# Substitutions in a nanobody against a BrnT family toxin

The target is a bacterial BrnT family toxin.

Target sequence: MMPITRLLWDPWNVGHIARHEVTMREVQEVCSGTFISRHSYAGRILLVGSTSDNRILAVVVEPEGDGAYYVVTARPASRRERRRYQEHIG

Starting nanobody, numbered sequentially rather than by an antibody scheme: EVQLVESGGGLVQPGGSLRLSCAASGYTFSDYANGWYRQAPGKGREFVAAINTDGSTYYADSVKGRFTISRDNSKNTVYLQMNSLRAEDTAVYYCAAKRAGSPRISYWGQGTQVTVSS

Predicted complex (target, then binder):
């Protein structure tokens, strides 16, 4: 279980995800909803989940303690990531 | 000891250009993203531009189209090309280094003064 209580934003990560046509709001929607997760390298975590407009995103975060997570990157989910997510939600 | 040393500041007329340099030492340059911040008298330090380790760049809206950040890994140096300068760009400009994916600036330079005045 992965309690995300807040996302940490700065101009660096906001600008970075905008290159993938992903907004802060969309990442917040994924993190507040149902998502699957797996460990990535360097203490990071990959999340896959859906926005309110049914856009499926892959979001990489780094834990910062007390339920805070720094958004490392976010992008549209790959076909494999989308399939795994859809299987999870049934 | 880590050092970030800025140079290239000065006095320039509105519409002019300057190129700032930031020479980095004491850490593995390619592991860090770099950026520029600025601080005008009586104001807080504000973000200007960043370049990530993958070469992607980001700019404050107030400088988009006028400023260009770049880096040269062979010289451990970060640059800020500032074109079409305005009086509002007058500030001390600080180089910053940040580990990729970290929420925190790791290192700051001491700053270089840029003054845009007639």

All structures and binding effects here are computed predictions, and experiments might show something different.

## Variant 1

Q: The starting nanobody has no reliable placement on the target, so S56 in its CDR2 has no contacts to go by. What does S56G do?

A: Predicted binding is improved, and this becomes the working design. The nanobody now settles on the target, with G56 grazing target R19. So light a contact explains little; glycine may instead let the loop adopt a shape that fits.

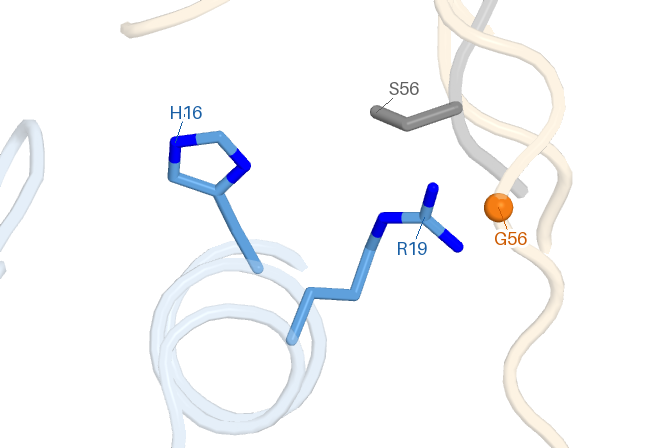
S56G near target H16 and R19, with the old side chain in gray, the new residue in orange and target residues in blue. The close-ups each come from a single predicted structure, whose polar contacts are dashed; only those that persist from model to model count as bonds in the text.

## Variant 2

Q: In CDR1, N34 brushes target W12, while D54 in CDR2 forms a salt bridge with target R19. What follows from N34Y plus D54N?

A: Computed binding goes down sharply, and neither substitution is kept. No dependable complex emerges. Asparagine removes the charge that paired with R19 and tyrosine adds bulk, so either could be responsible.

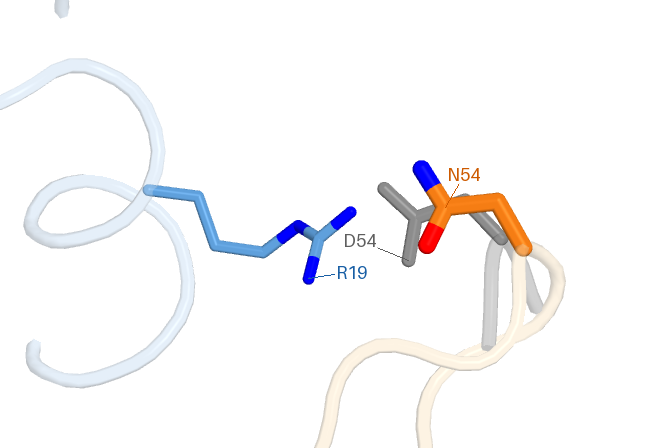
D54N beside target R19, with the variant overlaid on the earlier design's pose.

## Variant 3

Q: Binder N34 and G56 only skim target W12 and R19, respectively. How do N34D and G56A fare together?

A: The pair is expected to hurt and is dropped. The nanobody's placement becomes uncertain again. The cause could be a poorly accommodated charge at 34 or lost backbone freedom at 56.

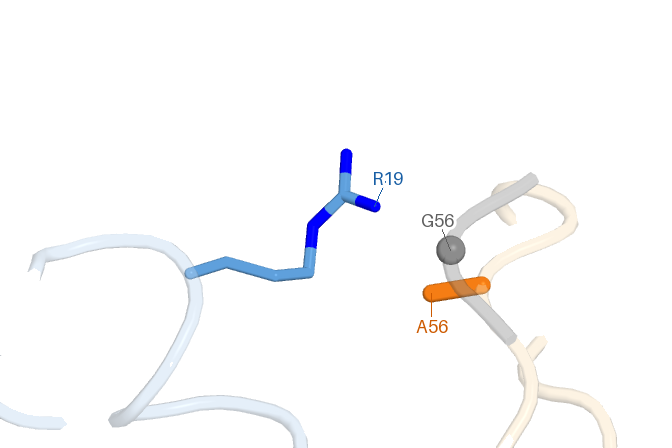
G56A shown with target R19.

## Variant 4

Q: N52 in CDR2 lightly touches target H16, and P103 in CDR3 rests against target Y70. What happens with N52Y and P103R?

A: Computed binding goes up substantially, and both join the working design. Y52 lies along the target helix at W12, G15, H16 and R19, hydrogen bonding to the backbone of W12 and H16. R103 lies against target L8 and Y70 and forms a salt bridge with target E64. Binder Y37 also comes into contact with W12.

Target G15 has no side chain, which probably leaves room for a flat ring against the helix, while arginine offers both reach and charge. The gain cannot be divided between the two substitutions.

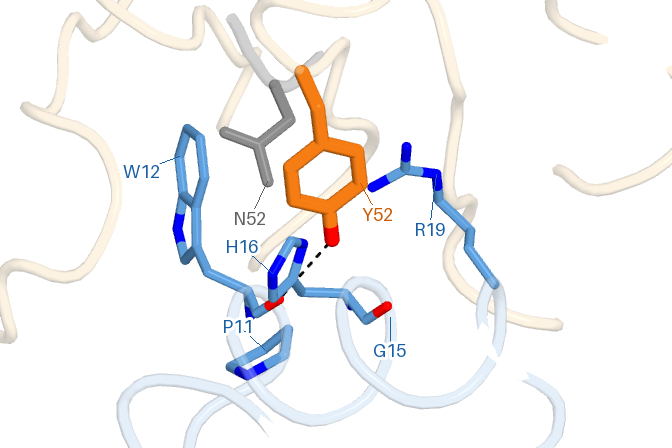
N52Y among target P11, W12, G15, H16 and R19.

## Variant 5

Q: A100 in CDR3 just reaches target R44. What is the effect of A100Q?

A: Predicted binding is essentially unchanged, so alanine stays. Glutamine grazes target H16 instead, apparently trading one marginal contact for another.

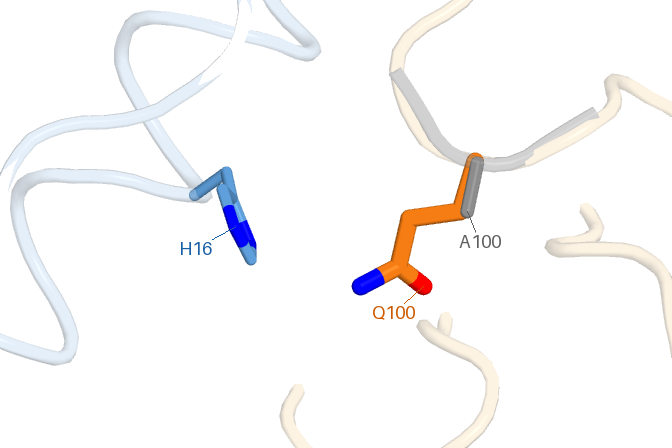
A100Q shown with target H16.

## Variant 6

Q: Target W12 is brushed by G35 in CDR1 and sits against A50 in CDR2. What comes of G35W with A50M?

A: Predicted binding is greatly reduced, and both are discarded. No credible binding arrangement remains. The small residues probably leave space for the target's tryptophan ring, which either larger side chain could obstruct.

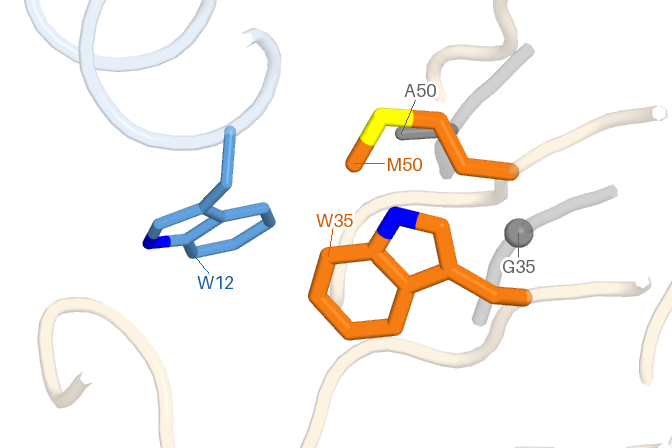
A50M and G35W around target W12.

## Variant 7

Q: Binder D54 pairs its negative charge with target R19. How does D54F compare?

A: Computed binding goes down steeply, so D54 remains. Phenylalanine lies against target H16 and R19, and binder F47 meets target W12, but the salt bridge is gone and binder Y52 loses contact with R19. The added packing seems a poor exchange for the charge pair.

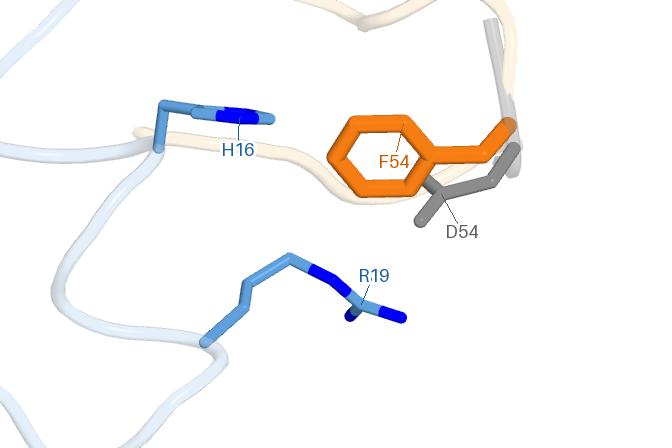
D54F beside target H16 and R19.

## Variant 8

Q: S102 in CDR3 makes glancing contact with target R44 and Y70. What does S102Y do?

A: Predicted binding stays about level, and the substitution is not adopted. Tyrosine touches the same residues just as lightly, suggesting that its ring lies mostly outside the interface.

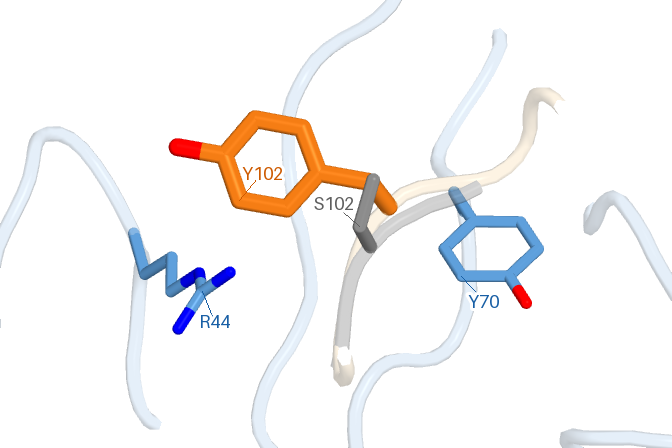
S102Y near target R44 and Y70.

## Variant 9

Q: Binder A50 sits against target W12, and binder D54 bridges to target R19. What if A50G and D54A shorten both?

A: This is expected to hurt, and the working design stands. G50 scarcely reaches W12, and A54 has no lasting target contact. Binder F47 gains contact with W12, but binder Y37 and I105 lose theirs, and binder K98 loses its hydrogen bond to target Y70. Looser packing and the missing salt bridge may both contribute.

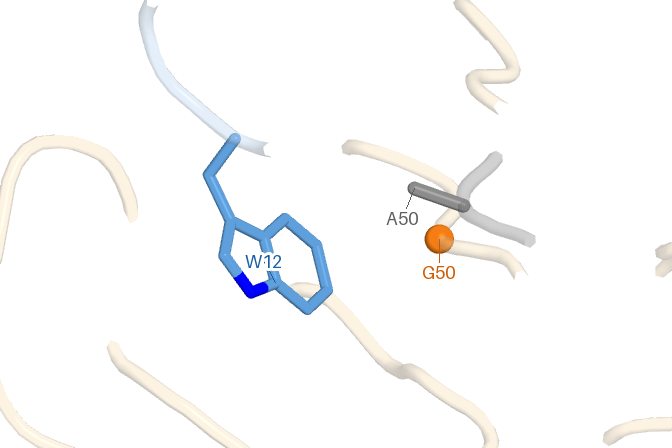
A50G next to target W12.

## Variant 10

Q: A33 in CDR1 contacts target W12, while binder Y52 lies on the target helix and hydrogen bonds to its backbone. What results from A33N and Y52F?

A: Predicted binding is roughly unchanged, and neither is carried forward. N33 still contacts W12, now joined by binder F47. F52 stays against target W12, G15 and H16, without the hydrogen bonds or the R19 contact. The ring may matter more than the hydroxyl, though A33N could mask a loss.

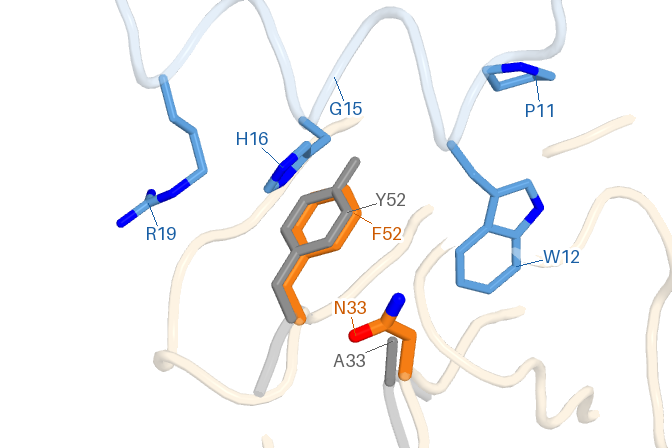
Y52F and A33N with target P11, W12, G15, H16 and R19.

## Variant 11

Q: Binder S102 skims target R44 and Y70. Does removing its side chain with S102G matter?

A: Computed binding holds about steady, and glycine is not taken up. Its backbone hydrogen bonds to Y70, a gain perhaps offset by greater loop flexibility.

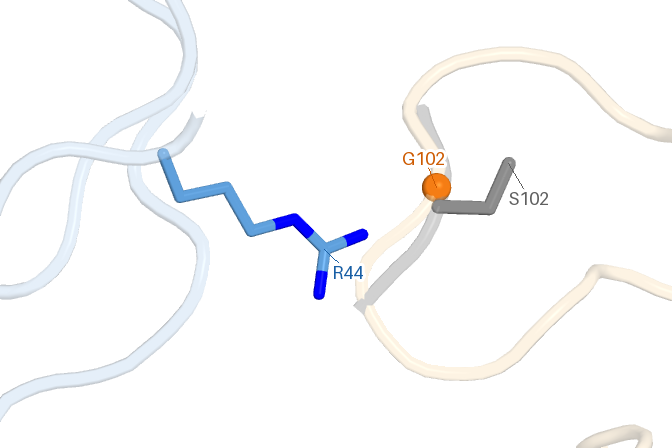
S102G shown with target R44.

## Variant 12

Q: Binder Y52 covers the target helix, and binder R103 engages target L8, E64 and Y70. Where do Y52L and R103P lead?

A: Predicted binding is much reduced, so Y52 and R103 stay. Leucine contacts only target H16. Proline rests against E64 and Y70 but misses L8, and binder R104 takes over the salt bridge to E64. Reduced coverage of the helix is a plausible cause, although proline may share the blame.

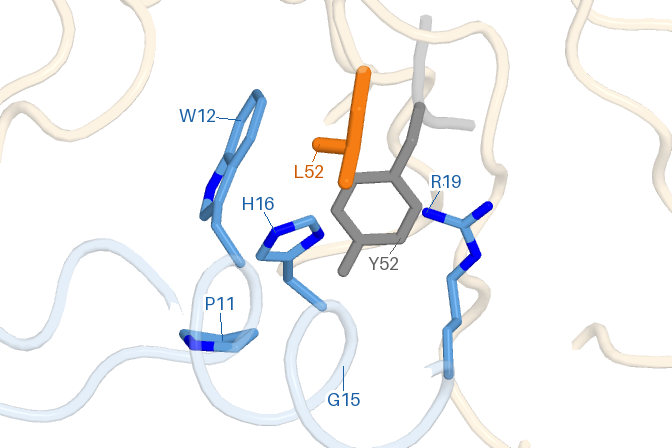
Y52L among target P11, W12, G15, H16 and R19.

## Variant 13

Q: Binder G56 grazes target R19, and G101 in CDR3 hydrogen bonds through its backbone to target R44. What do G56R and G101Y do?

A: They are expected to hurt badly and are set aside. R56 hydrogen bonds to the backbone of target G15 but lies against R19, bringing two positive charges together, and binder Y52 loses its R19 contact. Y101 meets target H16 and V72 while giving up the bond to R44. Repulsion, the lost bond or both may outweigh the new contacts.

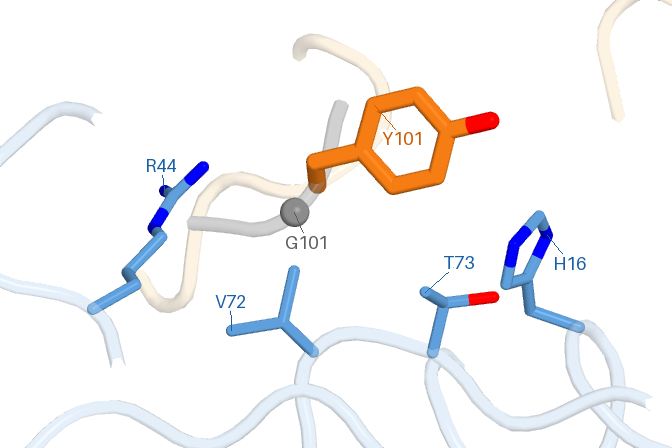
G101Y with target H16, R44, V72 and T73.

## Variant 14

Q: Binder Y52 spans target W12, G15, H16 and R19. How does Y52H fare on its own?

A: Computed binding goes down, and tyrosine is retained. Histidine contacts only H16 and makes neither backbone hydrogen bond. Its smaller, more polar ring probably covers the helix less well.

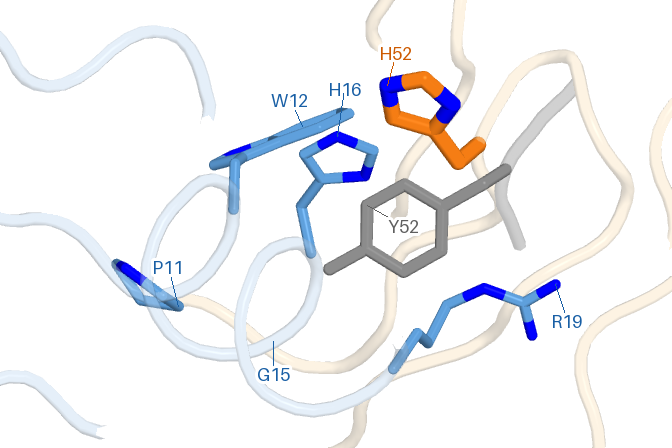
Y52H alongside target P11, W12, G15, H16 and R19.

## Variant 15

Q: What about Y52T, which replaces that same ring on the target helix with a short side chain bearing a hydroxyl?

A: Predicted binding is strongly reduced, so Y52 again stays. Threonine makes no persistent contact with the target, presumably because it cannot reach the helix.

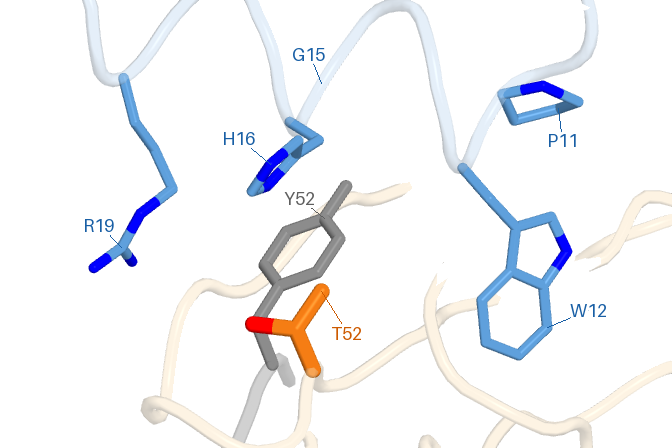
Y52T shown with target P11, W12, G15, H16 and R19.

## Variant 16

Q: Y58 in CDR2 lies against target P11 and G15. What happens with Y58Q?

A: The substitution is expected to hurt and is left out. Glutamine keeps the P11 contact but loses G15. A broad ring likely suits this proline and glycine surface better than a flexible polar chain.

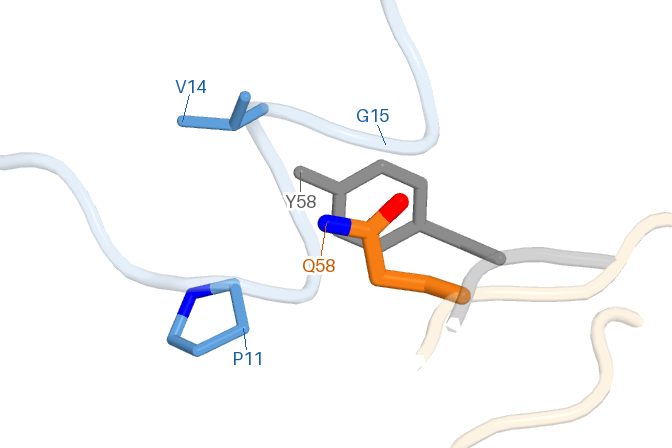
Y58Q near target P11, V14 and G15.

## Variant 17

Q: Binder G35 lightly touches target W12, and binder D54 pairs with target R19. What is the result of G35E with D54N?

A: Computed binding goes down by a wide margin, and neither is kept. The nanobody can no longer be placed reliably. Glutamate may force bulk and charge against W12, while asparagine cannot form the salt bridge; their effects are not separable here.

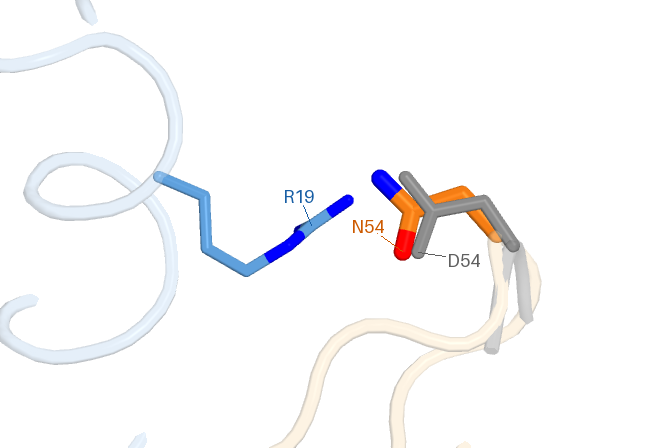
D54N and target R19, with the variant superimposed on the earlier design's pose.

## Variant 18

Q: Binder N34 brushes target W12, and binder S102 brushes target R44 and Y70. How do N34M and S102V fare?

A: Predicted binding is improved, and both enter the working design. M34 and V102 make the same faint contacts as before, so the contacts do not explain the gain. Either might help steady its loop.

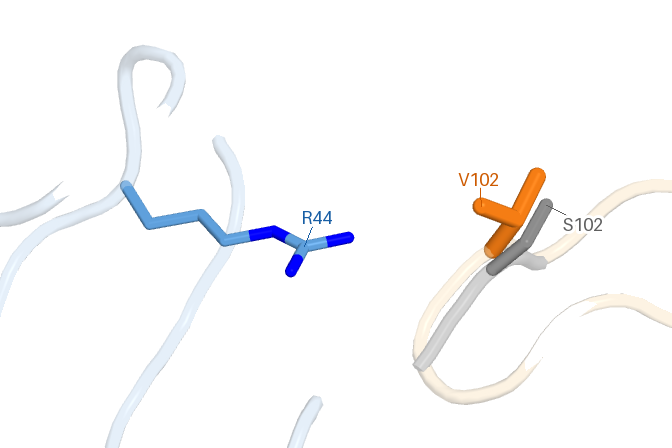
S102V shown with target R44.

## What the target wants from a binder

The best design carries N34M, N52Y, S56G, S102V and P103R. Its predicted binding is greatly improved over the start, with moderate confidence in the modelled interface.

Final sequence: EVQLVESGGGLVQPGGSLRLSCAASGYTFSDYAMGWYRQAPGKGREFVAAIYTDGGTYYADSVKGRFTISRDNSKNTVYLQMNSLRAEDTAVYYCAAKRAGVRRISYWGQGTQVTVSS

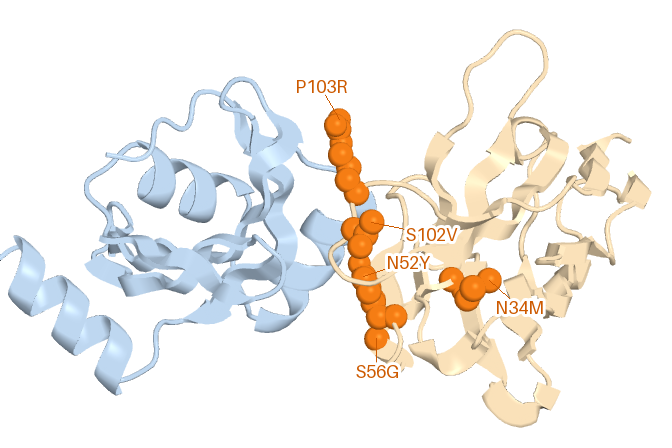
The final complex, with the target in pale blue, the binder in pale orange and side chains that differ from the start as orange spheres.

The predictions favor a binder that surrounds target W12, here with A33, Y37, A50, K98 and I105, with Y37 adding a hydrogen bond. Along the same helix, they favor broad aromatic rings at binder positions 52 and 58, and a negative charge at 54 facing target R19. Glycine is favored at nearby binder position 56.

On the target's strands, binder K98 hydrogen bonds to Y70, the backbone of binder G101 bonds to R44, and the long side chain of binder R103 lies against L8 and Y70. Its salt bridge to target E64 is absent from the final model. Binder positions 100 and 102 tolerate the substitutions tried.

The predictions disfavor shrinking the binder's rings at 52 or 58 and removing the charge at 54. Less certainly, because the evidence comes from paired substitutions, they also disfavor bulk at 35, 50 or 101 and a positive charge at 56 beside target R19.